Substitutions in a Minibinder for a CAP Domain-Containing Protein

The target is a CAP domain-containing protein from Rhodobacterales.
Target sequence: MLRVLTAGIAVALCLSGCGGSSVQRVPGAPHLRASDLDEVQMNMLESVNDMRRLAGVAPVALSPELSRAAAAQAADISAQKRAWAWGSDWSSPYARIARAGYPGQLVAELYSQSFDTELETLTAWLQDEAWAESIRDPAATDLGFAFHQDASGMIWWVLTLGSRGGAAQ
Starting binder sequence: MAELFKSKNILSVEETEDKIRVTFSKSGDLDELKKEMHKLAKKVVDKFVPDKNKYIAKYKEPENGLKFLVRTKDGKKLELDFIVE

Predicted starting complex, target first:
């Protein structure tokens, strides 16, 4: 003879809160993580070099210095809420790449906001000749690329093209 | 003319459909001139691109000046060309 006294409904349906990022990923909402940066940089480099090869120009190399400058500017323009050339410290792109230790000269710095992936922003730049000409500029020898995603989920993109000229590394 | 371009350091302003060229005097403190260019560029871009929708921009730096391009998703385009003489 079994007497079972059942009392209370203790429904523990809450998932662990620390798994919220993986569980709380909104379907269709793009979200890049810091761990994605290396892959994002290599995807951008490869895509840019495919475009350059089709245009008959030499490939660019991924530059750690240009990428550090791009990362700093991406964070800064996110804080400023404006995808543009100037730092909150009044720095120009030229000053920033020199500060990062880049030994060459600026060719161009490209910006975008609200694009969800590196390939989406590259597509947007390539659709306008004024941007596309800089991406395939034969003077460019090096590329830096970075992003910053703010708390709202908006992604701020910076692509930097530099030239070492004839200087061998 | 718009109050945006009132400065003792501005020599001329040329405006076309989608391009604004401002020529600045080389005289004076270059660091203060660059701050003035930055403030003016921000005001012009904010007036042209009031929404924070998707857009693209580009910067190139001619000697001591700047060239800044912006295009919105709906295809509005602005070129700023700031020259120091």
């Amino acid at each position: 003879m079994l007497r079972v006294l059942t009392a209370g409904i203790a429904v523990a349906l809450c998932l662990s809160g620390c798994g919220g990022s993986s569980v709380q990923r909104v379907p269709g909402a793009p979200h890049l993580r810091a761990s994605d940066l290396d892959e994002v940089q290599m995807n951008m480099l490869e895509s840019v070099n495919d475009m350059r090869r089709l245009a008959g120009v030499a490939p660019v190399a991924l530059s750690p210095e240009l990428s550090r400058a791009a990362a700093a500017q991406a964070a800064d323009i996110s804080a400023q809420k404006r995808a543009w050339a100037w730092g909150s410290d009044w720095s120009s792109p030229y000053a920033r790449i020199a500060r990062a230790g880049y030994p060459g000269q600026l060719v161009a710095e490209l910006y975008s906001q609200s694009f969800d992936t590196e390939l989406e922003t590259l597509t947007a730049w390539l659709q306008d000749e004024a941007w596309a000409e800089s991406i395939r500029d034969p003077a460019a020898t090096d590329l830096g690329f970075a992003f910053h995603q703010d708390a709202s989920g908006m992604i701020w993109w910076v692509l930097t093209l530099g030239s070492r000229g004839g200087a061998a590394q | 003319m718009a109050e945006l371009f009132k400065s003792k350091n501005i020599l001329s302003v040329e405006e076309t459909e989608d391009k604004i060229r401002v020529t600045f005097s080389k005289s004076g403190d270059l660091d203060e001139l660059k701050k003035e260019m930055h403030k003016l560029a921000k005001k012009v871009v904010d007036k042209f691109v009031p929404d924070k929708n998707k857009y693209i921009a580009k910067y190139k730096e001619p000697e001591n000046g700047l060239k800044f391009l912006v295009r919105t998703k709906d295809g509005k385009k602005l070129e700023l060309d700031f020259i120091v003489e």
Nobody has measured binding for these designs; the structures and the effects described here are all computed predictions.

1. Problem: True or false: p.His38Ile+p.Ala57Thr+p.Lys60Arg makes the starting binder a weaker binder of the target.
Solution: False; it is predicted to become a far stronger binder. In the starting design, His38 on binder helix 1 lies against target Trp86 and Trp90. Ile38 keeps both and also reaches target Trp84. On binder strand 3, residue 57 keeps its backbone hydrogen bonds to target Tyr111 and Trp131, while the new Thr57 side chain adds one to the backbone of target Ala83. Residue 60, in a loop, makes only marginal contact either way. A greasy side chain among tryptophans and a new polar contact at Ala83 may both help, but the three changes are not separated. All three are carried forward, and this design becomes the template.

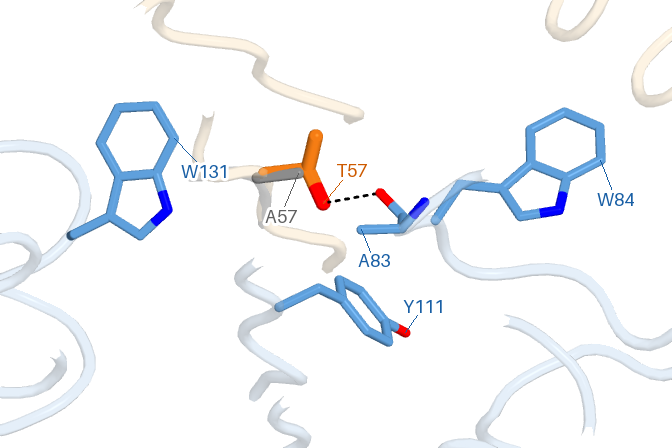
Close-up of p.Ala57Thr with target residues Ala83, Trp84, Tyr111 and Trp131; the old side chain is gray, the new one orange and the target's residues blue. Here and below, any dashes link polar atoms that lie close in one sampled model; the text follows the consensus of the predictions, so the two can differ.

2. Problem: Would p.Lys35Leu+p.Lys42Arg+p.Lys58Arg hurt how the template sticks to the target?
Solution: No, there is likely no real effect. Binder residue 35 rests on target Trp90 as either Lys or Leu. At position 42, Arg repeats what Lys does: it touches target Arg82 and Trp84 while placing a like charge near Arg82. On strand 3, Arg58 keeps its contacts with target Leu110 and Trp131 and its hydrogen bonds to Ser134 and the backbone of Ala130, but the salt bridge with target Glu133 disappears. Two of the swaps preserve positive charge, which may be why so little changes overall. The template stays as it is.

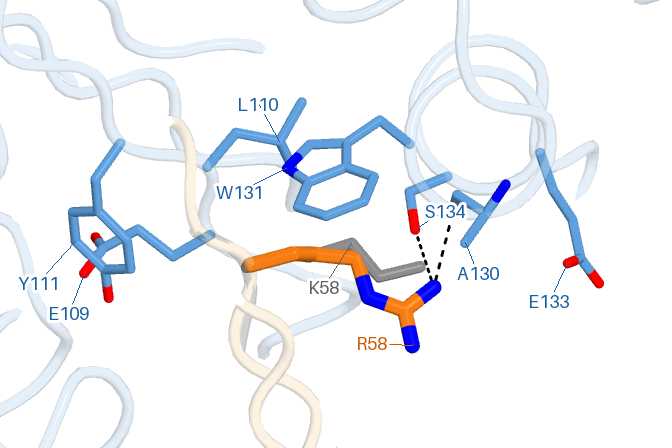
Close-up of p.Lys58Arg with target residues Glu109, Leu110, Tyr111, Ala130, Trp131, Glu133 and Ser134.

3. Problem: With respect to the target, would you kindly let me know whether the p.Lys54Phe+p.Tyr59Leu+p.Leu69Ile variant is predicted to be an improvement on the template?
Solution: No, it is predicted to be a large step backward. Tyr59, on binder strand 3, sits in a pocket of target residues Ala85, Trp86, Pro93, Leu106 and Tyr111, and its backbone pairs with Glu109. Leu59 touches only Trp86, Pro93 and Tyr94, and that pairing is gone. Phe54 gives up a salt bridge with target Asp116 and moves against Arg82 and Trp84, while Ile69 loses Leu69's contact with target Trp131. The whole binder shifts, so no single substitution can be blamed, though the smaller, non-aromatic residue 59 plausibly fills its pocket less well. The template is unchanged.

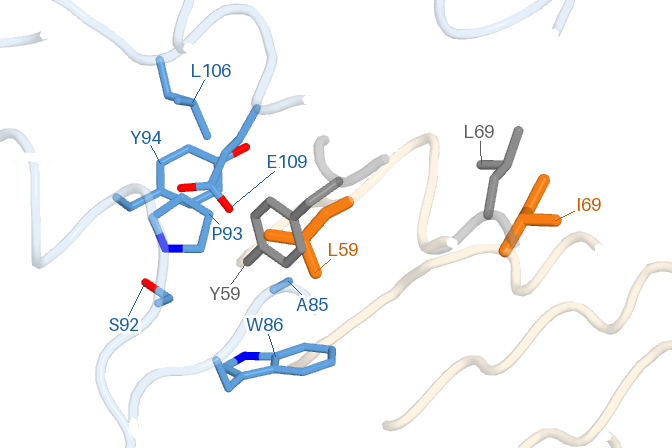
Close-up of p.Tyr59Leu and p.Leu69Ile with target residues Ala85, Trp86, Ser92, Pro93, Tyr94, Leu106 and Glu109.

4. Problem: Is p.Lys35Asn+p.Tyr55Leu+p.Tyr59Lys likely to make the template stickier toward the target?
Solution: No, it is likely far less sticky. The prediction does not settle on a reliable placement for this variant, so only the lost contacts can be discussed. In the template, the Tyr55 side chain hydrogen-bonds to the backbone of target Ala83 and to Gln113, and Tyr59 fills the pocket around target Trp86, Pro93 and Tyr111. Lys35 rests on target Trp90. Leu55 cannot form a side-chain hydrogen bond, and Lys59 brings a charge to a largely aromatic and greasy pocket; either could contribute. The template stays in place.

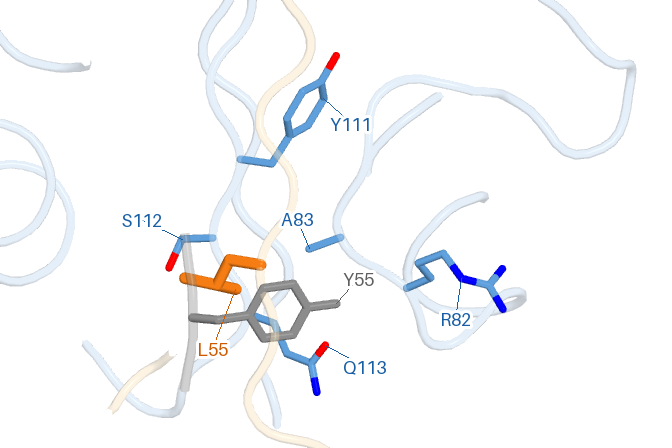
Close-up of p.Tyr55Leu, with the variant laid onto the earlier design's pose and target residues Arg82, Ala83, Tyr111, Ser112 and Gln113 drawn.

5. Problem: Predict the consequence of p.Lys42Ala+p.Arg60Val+p.Thr72Lys for target engagement by the template.
Solution: Probably stronger engagement, by a clear margin. Lys42, on helix 1, touches target Arg82 and Trp84 but holds its positive charge close to that of Arg82. Ala42 still touches both residues without the charge. Val60 has no lasting contact with the target, and residue 72 has none before or after. Nearby, the binder's Asn53 gains a hydrogen bond to target Ser114, while Lys54 trades its salt bridge with Asp116 for backbone hydrogen bonds to Gln113 and Ser114. Relief of the like-charge clash at Arg82 is a reasonable explanation, though not an isolated one. All three substitutions join Ile38 and Thr57 in the new template.

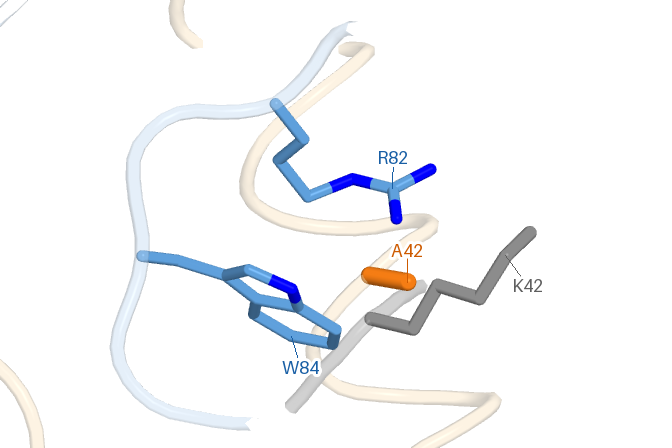
Close-up of p.Lys42Ala with target residues Arg82 and Trp84.

6. Problem: Is the p.Asn53Leu+p.Phe68Trp+p.Lys77Pro variant an improvement over the template for binding the target?
Solution: No, it is predicted to be a large step backward. Phe68, on binder strand 4, lies against target Trp84, Ala85 and Trp86; the bulkier Trp68 keeps only Trp84. Leu53 loses the side-chain hydrogen bond to target Ser114, though its backbone bonds to Gln113. Pro77 cannot replace the salt bridge between Lys77 and target Asp128, and touches Trp131 instead. Losing that charge pair may matter, but the three effects are mixed together. The template holds.

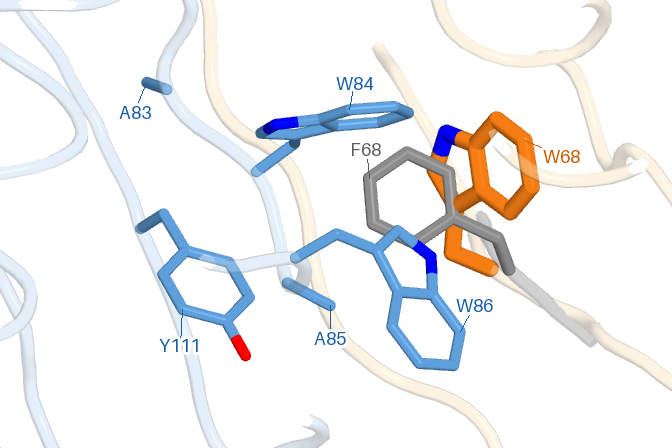
Close-up of p.Phe68Trp with target residues Ala83, Trp84, Ala85, Trp86 and Tyr111.

7. Problem: True or false: p.Ile38His+p.Ala42Lys+p.Lys52Phe makes the template a weaker binder of the target.
Solution: True; it is predicted to become much weaker. Ile38 sits among target Trp84, Trp86 and Trp90, whereas His38 touches only Ser92. Lys42 takes over contact with those three tryptophans. In the loop before strand 3, the Lys52 side chain hydrogen-bonds to the backbone of target Lys81 and its backbone bonds to Gln113; Phe52 merely rests on Arg82. Phenylalanine has no polar side-chain group to replace the bond at Lys81, which may add to the loss. The template is kept.

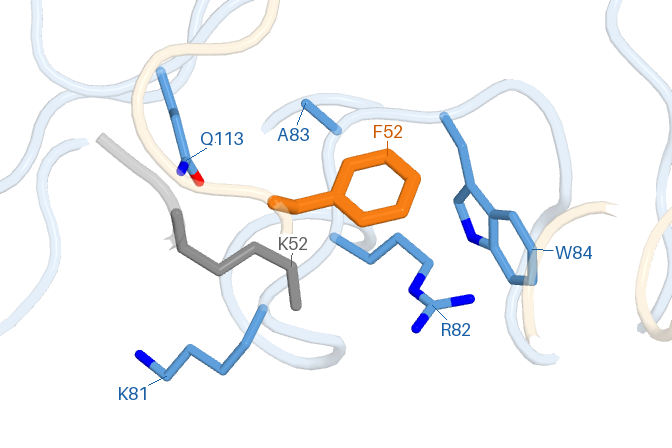
Close-up of p.Lys52Phe with target residues Lys81, Arg82, Ala83, Trp84 and Gln113.

8. Problem: Would p.Ile38Thr+p.Leu66Phe+p.Phe68Arg hurt how the template sticks to the target?
Solution: Yes, it is predicted to hurt badly. All three residues face the target's tryptophan cluster: Ile38 touches Trp84, Trp86 and Trp90, Leu66 touches Trp86, and Phe68 touches Trp84, Ala85 and Trp86. No dependable placement emerges for the variant, so its new contacts cannot be read. Thr38 is smaller and more polar, and Arg68 puts a charge where an aromatic ring sat, so a poorer greasy surface is a likely factor. The template does not change.

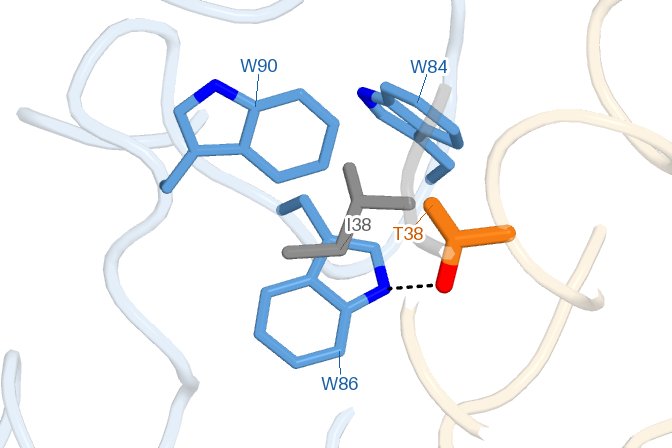
Close-up of p.Ile38Thr with target residues Trp84, Trp86 and Trp90.

9. Problem: With respect to the target, would you kindly let me know whether the p.Asp46Pro+p.Tyr55Asp+p.Glu61His variant is predicted to be an improvement on the template?
Solution: No, a large step backward is predicted. Asp46, on helix 1, forms a salt bridge with target Arg82. Tyr55 touches target Ala83 and Gln113 and hydrogen-bonds to Gln113 and the backbone of Ala83. Glu61, in a loop, bonds to and rests on target Tyr94. The variant's position is too uncertain to show what replaces these contacts. Pro46 is uncharged and cannot form the salt bridge, which may be part of the problem. The template remains.

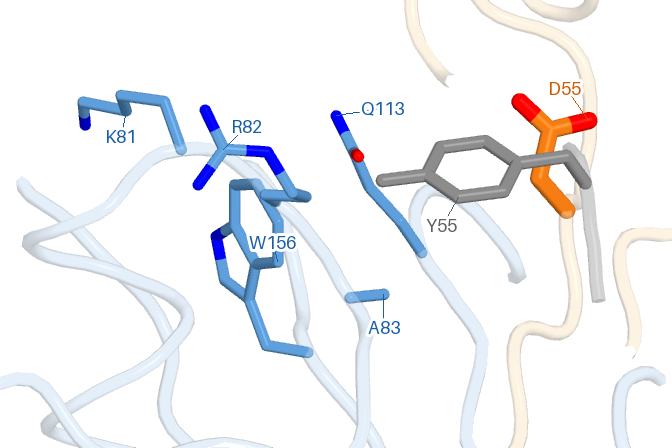
Close-up of p.Tyr55Asp, with the variant laid onto the earlier design's pose and target residues Lys81, Arg82, Ala83, Gln113 and Trp156 drawn.

10. Problem: Is p.Thr57Ile+p.Lys58Arg+p.Arg71Tyr likely to make the template stickier toward the target?
Solution: No, it is likely far less sticky. Thr57 hydrogen-bonds through its side chain to the backbone of target Ala83, which Ile57 cannot do. Lys58 pairs with target Glu133 and also contacts Leu110, Ala130, Trp131 and Ser134. Arg71, on strand 4, lies against target Asp128 and Trp131, and Tyr71 lacks its positive charge. The binder's placement is again unresolved. Because Arg58 appeared earlier in a variant predicted to be on par, the losses at 57 and 71 are the likelier suspects, but this is not proven. The template stands.

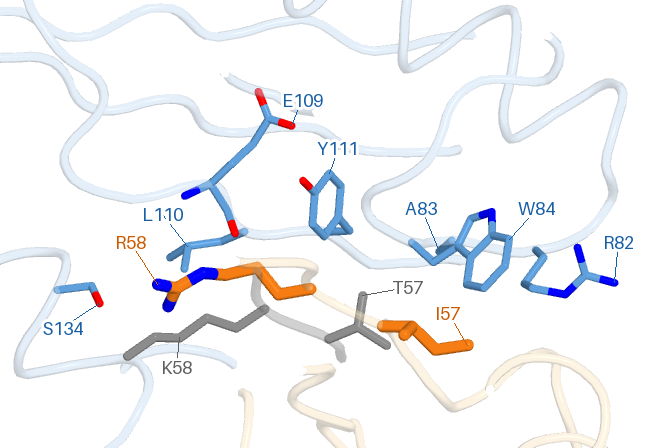
Close-up of p.Lys58Arg and p.Thr57Ile, with the variant laid onto the earlier design's pose and target residues Arg82, Ala83, Trp84, Glu109, Leu110, Tyr111 and Ser134 drawn.

11. Problem: Predict the consequence of p.Ile56Tyr+p.Tyr59Asp+p.Glu61Met for target engagement by the template.
Solution: Probably much weaker engagement. Ile56, on strand 3, nestles against target Phe115, Ala124, Trp125 and Trp131; Tyr56 has only marginal contact with Tyr111 and Trp131. Asp59 loses the whole pocket that Tyr59 occupies, and Met61 loses the hydrogen bond to target Tyr94. The binder also moves, so these losses cannot be ranked. A small, charged Asp is a plausible misfit where a large aromatic ring had been. The template is retained.

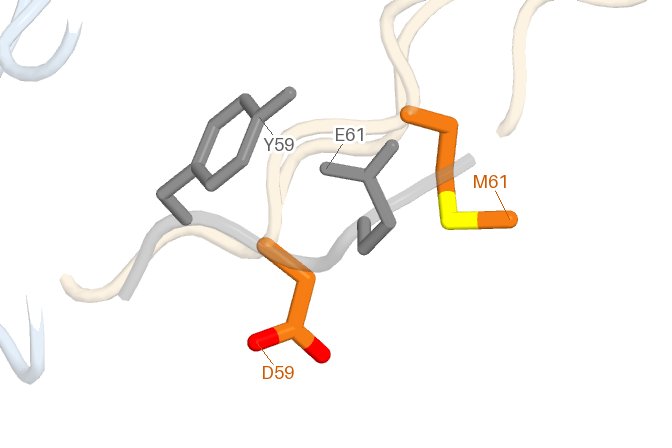
Close-up of p.Tyr59Asp and p.Glu61Met, with the old binder laid onto the new pose and no target residue close enough to be drawn.

12. Problem: Is the p.Tyr55Lys+p.Glu61Gln+p.Val70Met variant an improvement over the template for binding the target?
Solution: No, it is predicted to be a large step backward. Lys55 still bonds to target Gln113, and its backbone bonds to Ser112, but Tyr55's contacts with target Ala83 are gone. Gln61 is left with slight contact at Tyr94 and Leu106, without Glu61's hydrogen bond. Residue 70 stays at the edge of target Trp131 as either Val or Met. The lost aromatic ring at 55 may weaken the fit, though the surviving contacts do not fully explain so large a drop. The template is not replaced.

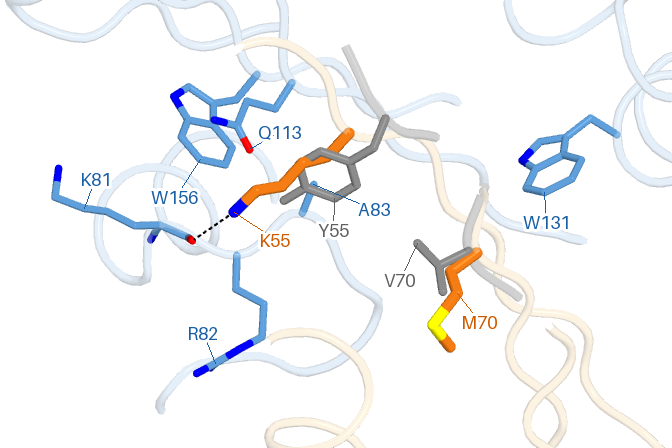
Close-up of p.Tyr55Lys and p.Val70Met with target residues Lys81, Arg82, Ala83, Gln113, Trp131 and Trp156.

13. Problem: True or false: p.Lys52Asp+p.Asn53His+p.Lys58Leu makes the template a weaker binder of the target.
Solution: True; it is predicted to become much weaker. Asp52 has no lasting contact, so the bonds to target Gln113 and the backbone of Lys81 vanish. His53 swaps a side-chain bond to target Ser114 for a backbone bond to Gln113. Leu58 still touches Trp131 but loses the salt bridge with Glu133 and the hydrogen bonds to Ser134 and the backbone of Ala130. An uncharged, nonpolar Leu cannot supply those polar links, a likely contributor alongside the shifted pose. The template carries on unchanged.

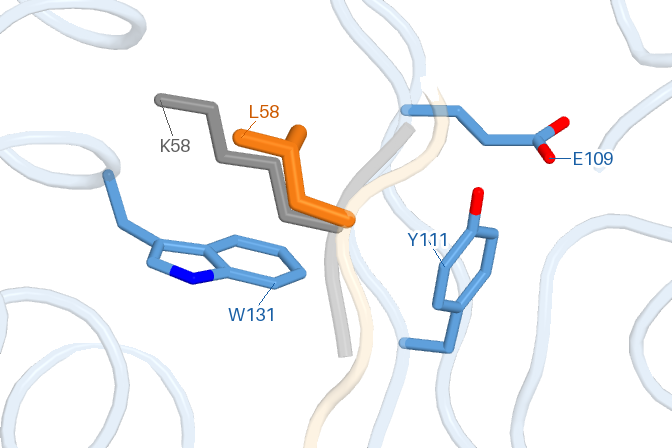
Close-up of p.Lys58Leu, with the old binder laid onto the new pose and target residues Glu109, Tyr111 and Trp131 drawn.

14. Problem: Would p.Lys35Met+p.Lys39Phe+p.Glu61Asp hurt how the template sticks to the target?
Solution: Yes, it is predicted to hurt badly. On helix 1, Met35 and Phe39 both still rest on target Trp90, just as the two lysines do. Asp61, however, has no lasting contact, whereas Glu61 bonds to target Tyr94. The shorter Asp side chain may fail to reach, but the binder also shifts, and these contacts alone do not account for the size of the drop. The template is kept as before.

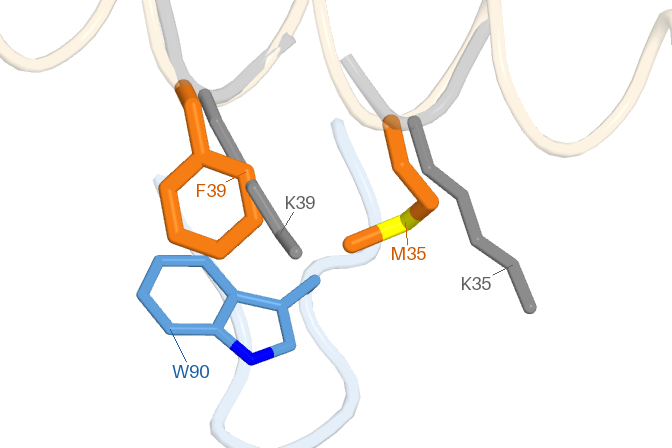
Close-up of p.Lys35Met and p.Lys39Phe, with the old binder laid onto the new pose and target residue Trp90 drawn.

15. Problem: With respect to the target, would you kindly let me know whether the p.Ala41Leu+p.Lys52Val+p.Tyr59Val variant is predicted to be an improvement on the template?
Solution: No, a large step backward is predicted. Ala41 only grazes target Trp84, but Lys52 bonds to the backbone of target Lys81, and Tyr59 fills the pocket lined by Ala85, Trp86, Pro93, Tyr94, Leu106 and Tyr111. The variant has no trustworthy placement to compare. Val59 is much smaller than Tyr and has no ring, so a poorly filled pocket is a fair guess, with the other two changes possibly adding to it. The template is not altered.

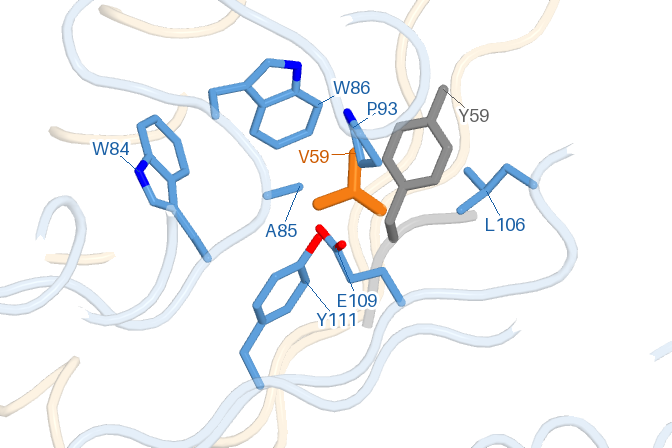
Close-up of p.Tyr59Val, with the variant laid onto the earlier design's pose and target residues Trp84, Ala85, Trp86, Pro93, Leu106, Glu109 and Tyr111 drawn.

The best design overall is the one reached with p.Lys42Ala+p.Arg60Val+p.Thr72Lys. It differs from the start by p.His38Ile+p.Lys42Ala+p.Ala57Thr+p.Lys60Val+p.Thr72Lys, and is predicted to bind far better than the start.
Final binder sequence: MAELFKSKNILSVEETEDKIRVTFSKSGDLDELKKEMIKLAAKVVDKFVPDKNKYITKYVEPENGLKFLVRKKDGKKLELDFIVE

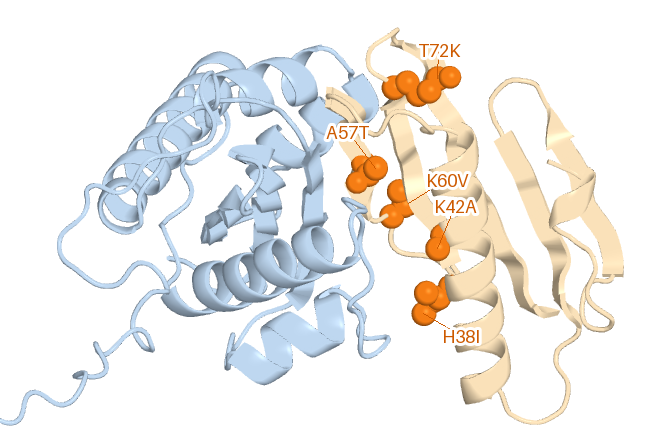
The whole final complex, with the target pale blue, the binder pale orange and the side chains that differ from the start shown as orange spheres.

What does this target want from a binder? The predictions favor a greasy helix face against target Trp84, Trp86 and Trp90, with Ile at 38 and small, uncharged Ala at 42 beside Arg82. They favor keeping Phe68 and Leu66 next to that cluster, and Ile56 against Phe115, Ala124, Trp125 and Trp131.

Strand 3 carries much of the interface. Tyr59 looks like an anchor: Leu, Lys, Asp and Val there all appear in much weaker predicted variants, always with other changes. Tyr55 shows the same pattern with Leu, Asp and Lys. Thr57 suits the backbone of Ala83, and a positive residue suits position 58, where Arg seems tolerable in one setting.

At the edges, the predictions favor polar or charged partners: Asp46 for Arg82, Lys52 for the backbone of Lys81, Asn53 for Ser114, Glu61 for Tyr94, and Lys77 for Asp128. Things to avoid are extra positive charge near Arg82, charged or undersized residues in the Tyr59 pocket, and greasy replacements for Lys52 or Lys58. Most of these substitutions were tested in groups, so each lesson is a lead to test singly. Positions 60 and 72 make little or no contact, and their own effects remain unknown.